User: The target is an FHA domain-containing protein from unclassified Cyanobacteriota, possibly just one domain: MITVTLLHPTQPVTVQTWSFDTKLTIAIGRATENDVVIYSPVVSRHHVEIQFTQTYWNLVNLGTNGTYIDGKLIQEISVTDGLIVRLARTGPRIQIYLDRPVETTPPLTLADWYNPPFGEGVTVSFEQ

The starting design is a 63-residue minibinder: SNEEEEKPEPFTEEELEAFGKQLKMMREFLKAGGPNSPERHRALQEMYEEMKKIYEKQKAKKQ

Modelled complex:
């Protein structure tokens, strides 16, 4: 299981969370076909891909504005639990949690607020 | 011209539509009370306002 969170730019607050149970490739970007869609004009349509190899999760930059860890541009890195990367130099940050049985968890879904549980099964969660 | 300004890209129509739906859900959540913590409520409200600015700017480019 792998979990991706979108962080608030200046506050210690998770804005949105995506959890993937069986997927081995997670596509991240602005285009709607990504597994994690980030609505930012500096984020490429296909910006980052996180792939499970036989032994570890690997993160690869595909974005033209780059992907950064602590201000340093990266092309490819092994994912560790809690890794934070920034999409573009001035763009949003995401945090990646690996497959751990411990969850401090999360988040309410907006779907519960509205009543109509429709088809897509899309879950949007905001931290309380 | 001293800054490393990153090149923004225009949203496609499909991206803009999806973004608009996301913003509506955020707005409705905030209207219904939003997060319980005042700090988290303020943070989410700020995020919504910033995202809305981006959305409106991108929508204006589609005229």
């Amino acid at each position: 299981m792998i979990t991706v969170t979108l962080l608030h730019p200046t506050q210690p607050v998770t804005v949105q969370t995506w959890s993937f149970d069986t997927k081995l490739t997670i596509a991240i970007g602005r285009a709607t076909e990504n597994d994690v869609v980030i609505y930012s004009p500096v984020v490429s349509r296909h910006h980052v891909e996180i792939q499970f190899t036989q032994t570890y999760w690997n993160l690869v930059n595909l974005g033209t504005n780059g992907t950064y860890i602590d201000g340093k541009l990266i092309q490819e890195i092994s994912v560790t639990d809690g890794l934070i990367v920034r999409l573009a130099r001035t763009g949003p940050r995401i945090q990646i949690y690996l497959d751990r049985p411990v969850e401090t968890t999360p988040p309410l879904t907006l779907a519960d607020w509205y009543n109509p549980p429709f088809g897509e099964g899309v879950t949007v969660s905001f931290e309380q | 011209s001293n800054e490393e300004e990153e090149k923004p890209e225009p949203f496609t129509e499909e991206e803009l539509e999806a973004f608009g739906k996301q913003l509506k859900m955020m707005r409705e959540f905030l209207k219904a009370g939003g997060p319980n913590s005042p700090e988290r409520h303020r943070a989410l409200q700020e995020m919504y306002e910033e995202m809305k600015k981006i959305y409106e700017k991108q929508k204006a480019k589609k005229q």

How does it sit?

Expert: Every structure and binding effect described here is computed, not measured. The binder's opening loop runs past target N65, R89, T90 and P41. Its first helix crosses target R30, R45 and Y39 and reaches W113 and F126, while its second lies against target H8, P9 and V15.

User: The first step is A32V, at a first-helix position with no steady target contact. Would it be worth keeping for binding?

Expert: Not especially; predicted binding barely changes. Valine finds no lasting partner either, so its extra bulk probably goes unused. The starting design remains the baseline.

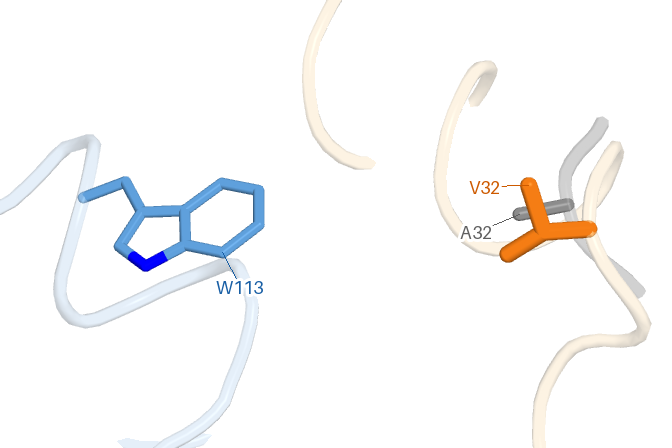
A32V near target W113, with the old side chain gray, the new one orange and target residues blue. Dashes in these pictures mark polar contacts in a single prediction; the description keeps to bonds found in a majority of the models.

User: Next come E6K, E14L and E15D. E6 hydrogen-bonds to target R89 and T90, E14 to target T32, and E15 forms salt bridges with target R30 and R45. Do they hurt or help?

Expert: They hurt predicted binding badly. The binder shifts, K6 keeps only a backbone hydrogen bond to target N65, L14 grazes T32, and D15 pairs with R45 alone. Losing acidic reach near these arginines is a plausible cause, though no replacement is isolated.

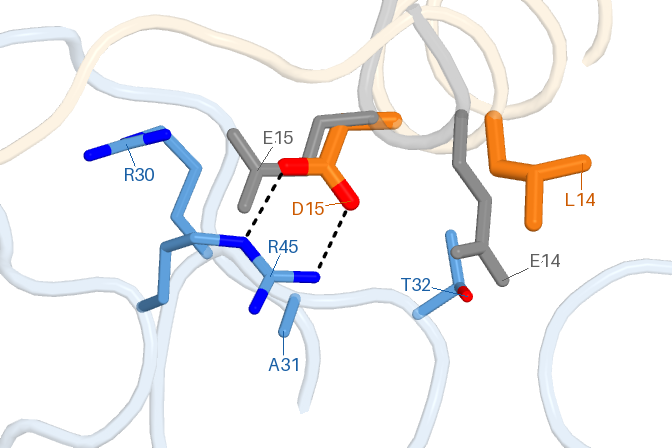
E15D and E14L with target R30, A31, T32 and R45.

User: Do E4K, F19W and E28K strengthen binding? E4 brushes target R89, F19 rests on target Y39, and E28 has no steady partner.

Expert: No, predicted binding gets much weaker. Neither lysine holds a contact. W19 meets target Y39 and S40, but the binder moves and its F11 loses both. Tryptophan may crowd this spot, although the charge reversals could also matter.

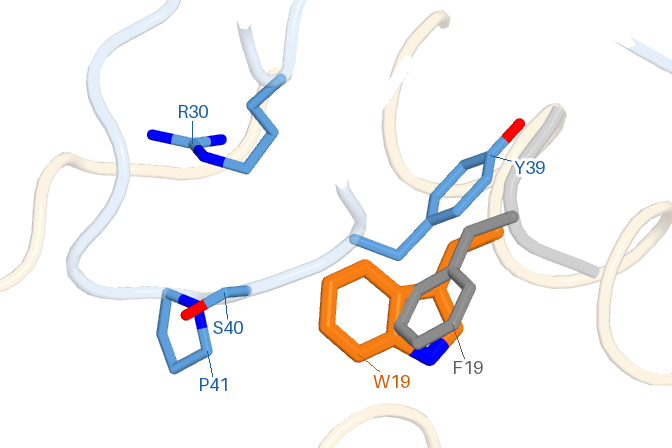
F19W with target R30, Y39, S40 and P41.

User: Would F19L alone, replacing that ring against target Y39, bind less well than the baseline?

Expert: No, it is predicted to bind better, and it becomes the baseline. Leucine still touches target Y39. The contacts don't explain the gain, but a smaller hydrophobic side chain may fit more comfortably.

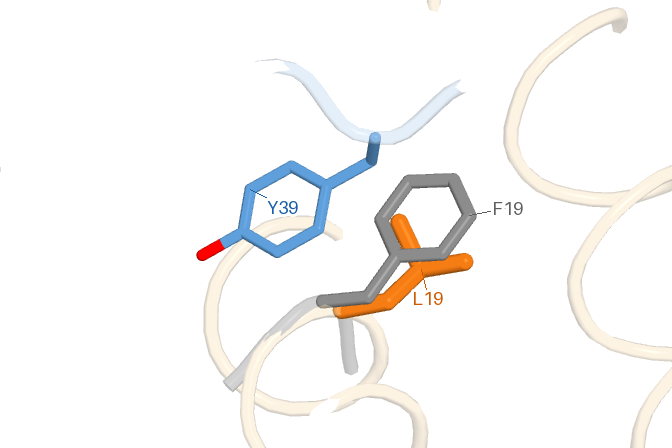
F19L with target Y39.

User: I'm deciding whether to order A43Q. A43, in the second helix, sits against target H8. Is the variant better or worse?

Expert: Worse; predicted binding drops. Glutamine keeps target H8 and adds a hydrogen bond to Q11, but binder M26, P35 and N36 lose contacts with target F126 and Q128. The longer side chain may nudge this end of the binder away.

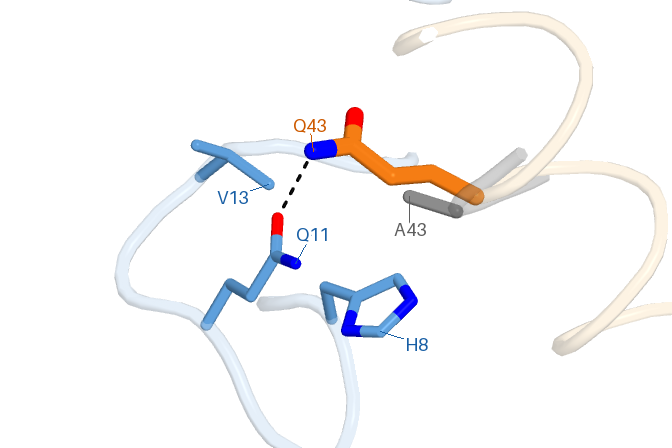
A43Q with target H8, Q11 and V13.

User: L19 touches target Y39, F29 lies against target L110 and W113, and E46 hydrogen-bonds to target H8. With L19F, F29L and E46D, would binding get stronger?

Expert: No, it is expected to weaken. F19 still meets target Y39, L29 trades L110 for D112 while keeping W113, and D46 has no steady partner. Undoing the helpful leucine at 19 probably contributes, leaving the others' effects unclear.

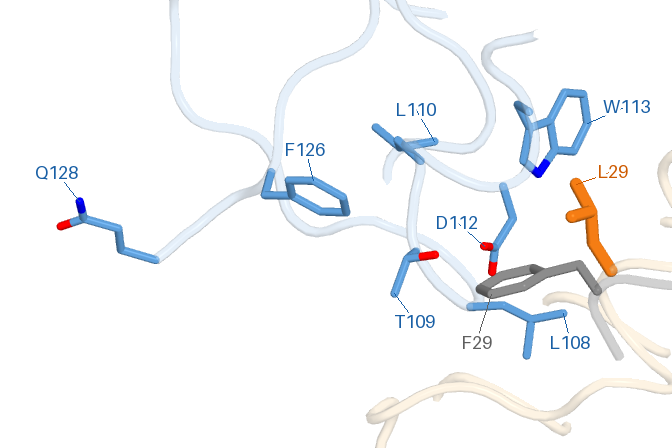
F29L with target L108, T109, L110, D112, W113, F126 and Q128.

User: Would E9S, Q22H and E28R be worth keeping? E9 has a salt bridge to target R30 and a backbone hydrogen bond with target P41. Q22 touches target Y39, and E28 is free.

Expert: Yes, predicted binding improves, and all three join the baseline. S9 hydrogen-bonds to target R30 and keeps the P41 bond, while binder P10's backbone now bonds to R30 too. H22 meets target Y39 and F126, and R28 skims W113. A closer-fitting loop or histidine's ring among aromatics could explain it, but the credit can't be divided.

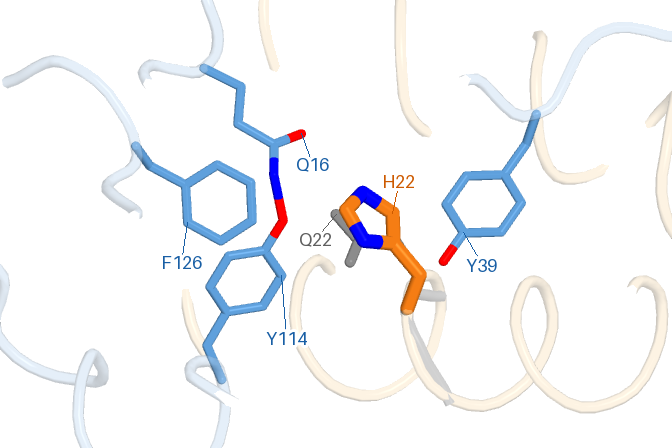
Q22H with target Q16, Y39, Y114 and F126.

User: Say whether E15W hurts or helps. E15 lies against target R30 and A31, with salt bridges to R30 and R45.

Expert: It hurts severely in the prediction, which yields no reliable bound arrangement. There are no new contacts to read, but a bulky, neutral ring presumably suits a site between arginines poorly.

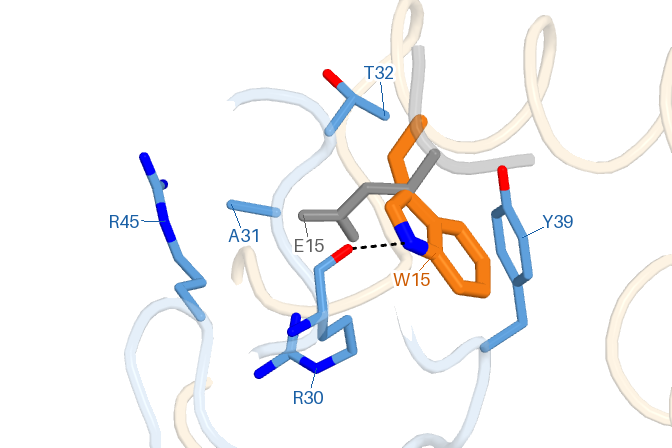
E15W with target R30, A31, T32, Y39 and R45.

User: Do P8E, E46D and M51Y strengthen binding? P8 touches target P41, E46 hydrogen-bonds to target H8, and M51 touches target Y39.

Expert: Yes, they strengthen predicted binding and are carried into the baseline. Each keeps its predecessor's partner, including D46, which reaches target H8 in this setting. The contacts leave the gain unexplained, though Y51 might offer target Y39 a broader surface.

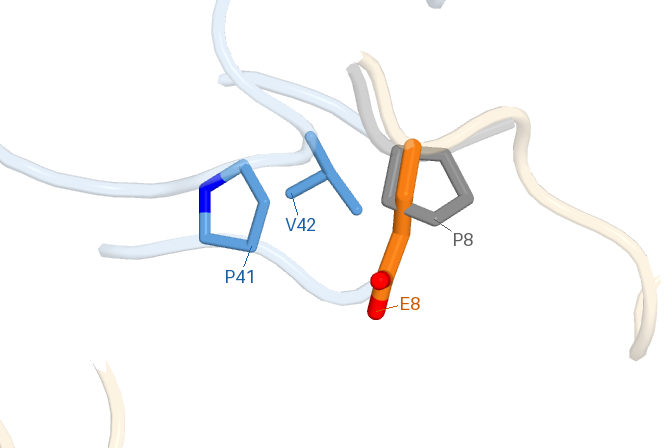
P8E with target P41 and V42.

User: E3's backbone bonds to target R89, R28 now has no steady partner, and I54 touches target P41. Would a variant with E3K, R28Q and I54V bind less well?

Expert: No, about as well by prediction, so the baseline stays. K3 and Q28 make no lasting contact, and V54 still reaches target P41. These positions seem fairly tolerant.

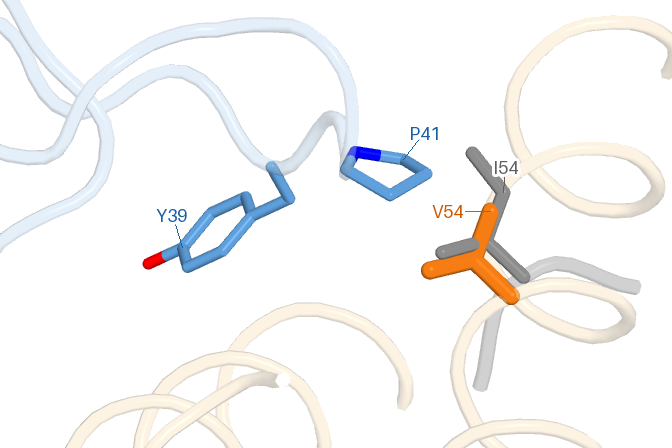
I54V with target Y39 and P41.

User: Suppose I order E6D, K7I and F11Y together. E6 bonds to target R89 and T90, K7's backbone to target N65, and F11 nestles among target R30, Y39, S40 and P41. Better or worse?

Expert: Worse; computed binding drops. D6 and I7 preserve those hydrogen bonds. Y11 keeps target R30 and P41 but exchanges its close fit against Y39 and S40 for a hydrogen bond to Y39's backbone. That makes tyrosine a suspect, though this step doesn't isolate it.

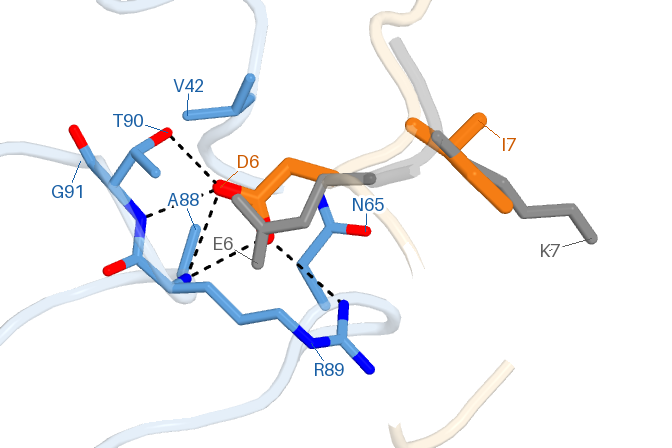
E6D and K7I with target V42, N65, A88, R89, T90 and G91.

User: If the binder carried S9A, F11Y and F29M, would binding get stronger? S9 bonds to target R30 and P41, F11 occupies the site just described, and F29 touches target L110, A111 and F126.

Expert: No, it is predicted to weaken sharply. A9 only brushes target R30 and P41, Y11 again bonds to Y39's backbone, and M29 leaves its hydrophobic patch for Y114. Loosening both the loop and the helix may account for the larger drop.

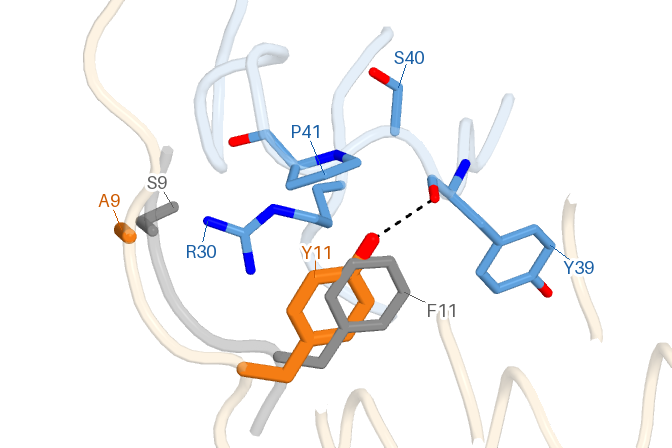
F11Y and S9A with target R30, Y39, S40 and P41.

User: Would E3D, P10E and A43E be worth adopting? E3's backbone bonds to target R89, P10's to target R30 and R45, and A43 touches target H8 and V13.

Expert: No, predicted binding declines steeply, and the binder has no dependable placement. Losing proline may relax the loop, and glutamate may crowd position 43, as glutamine seemed to. Neither explanation is isolated.

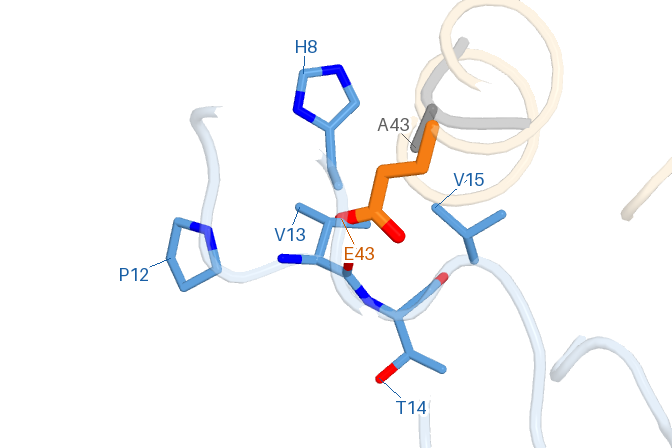
A43E, laid onto the baseline's pose, with target H8, P12, V13, T14 and V15.

User: Do F11M, E14N and D46F hurt or help? F11 contacts target R30, Y39, S40 and P41, while E14 and D46 touch and hydrogen-bond to target T32 and H8, respectively.

Expert: They hurt predicted binding greatly. M11 retains only target R30, and N14 keeps just the hydrogen bond to T32. F46 lies against target H8 and P9 without a hydrogen bond. Losing the ring at 11 may matter, alongside the removal of two acids.

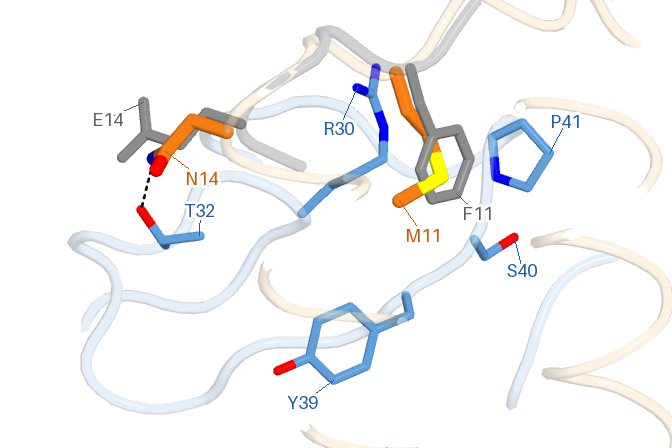
F11M and E14N with target R30, T32, Y39, S40 and P41.

User: Do H22N, D46Q and Y51M strengthen binding? H22 and Y51 touch target Y39, H22 also hydrogen-bonds to target Y114, and D46 bonds to target H8.

Expert: No, modelled binding gets weaker. N22 and M51 still meet target Y39, but the Y114 bond disappears. Q46 bonds to target H8 without nestling against it. Rings may suit the area around Y39 at these two positions, though the replacements aren't separated.

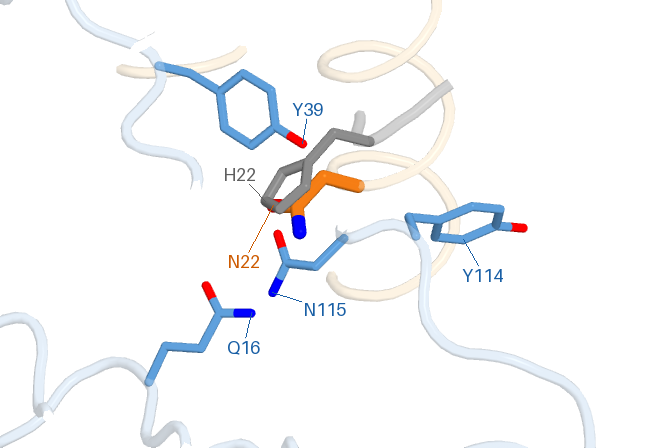
H22N with target Q16, Y39, Y114 and N115.

User: F11 sits by target Y39 and P41, E15 pairs with target R30 and R45, and D46 bonds to target H8. Would a variant with F11I, E15Y and D46N bind less well?

Expert: Yes, far less well in the prediction, with no trustworthy bound position. This echoes E15W, where an aromatic ring also replaced the acid, though the other replacements may contribute.

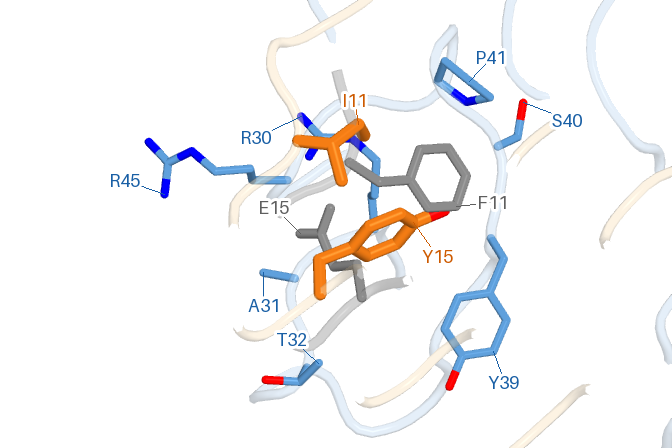
E15Y and F11I with target R30, A31, T32, Y39, S40, P41 and R45.

User: What about ordering F11Y alone, changing the ring that contacts target R30, Y39, S40 and P41? Better or worse than the baseline?

Expert: Worse; predicted binding falls. Tyrosine again gains a hydrogen bond to target Y39's backbone and loses the snug contact with Y39 and S40. Its hydroxyl probably displaces the ring. This could explain the decline alongside E6D and K7I, whereas the steeper one with S9A and F29M suggests additional harm there.

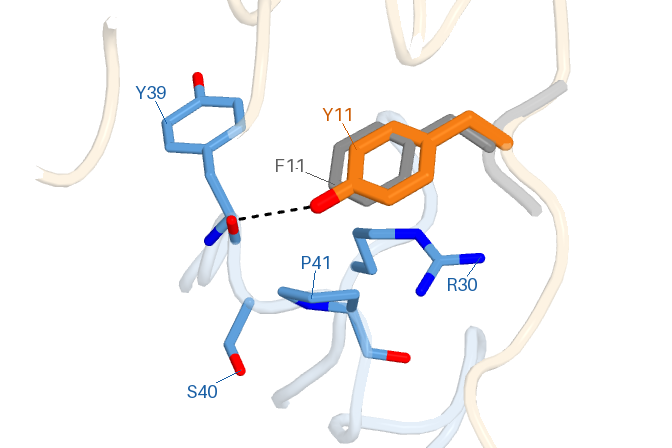
F11Y with target R30, Y39, S40 and P41.

User: Which design is best overall, and what does this target want?

Expert: The best carries P8E, E9S, F19L, Q22H, E28R, E46D and M51Y: SNEEEEKESPFTEEELEALGKHLKMMRRFLKAGGPNSPERHRALQDMYEEYKKIYEKQKAKKQ

It is predicted to bind far better than the start, with a confidently modelled interface.

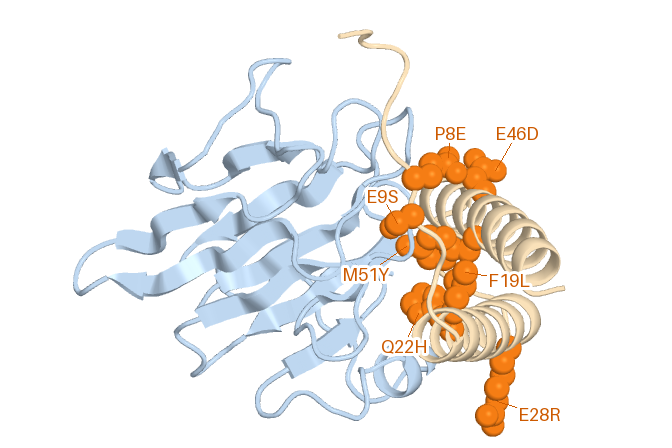
The whole final complex, with the target pale blue, the binder pale orange and side chains that differ from the start as orange spheres.

The predictions favor glutamate at binder 15, between target R30 and R45, phenylalanine at 11, beside target Y39, S40 and P41, and leucine at 19, against Y39. At 43, by target H8, they favor a small alanine. Single replacements support each of these.

Grouped replacements give weaker support for an acid at binder 6 by target R89 and T90, S9 and P10 by target R30, and E14 by target T32. The same goes for H22 and Y51 around target Y39, F29 on the hydrophobic patch at target L110 and F126, and D46 by target H8. Binder positions 28 and 32 seem to offer little.

The predictions argue against aromatics at binder 15, large rings at 19, longer side chains at 43, and even an added hydroxyl at 11, where a new hydrogen bond appears not to repay the lost fit.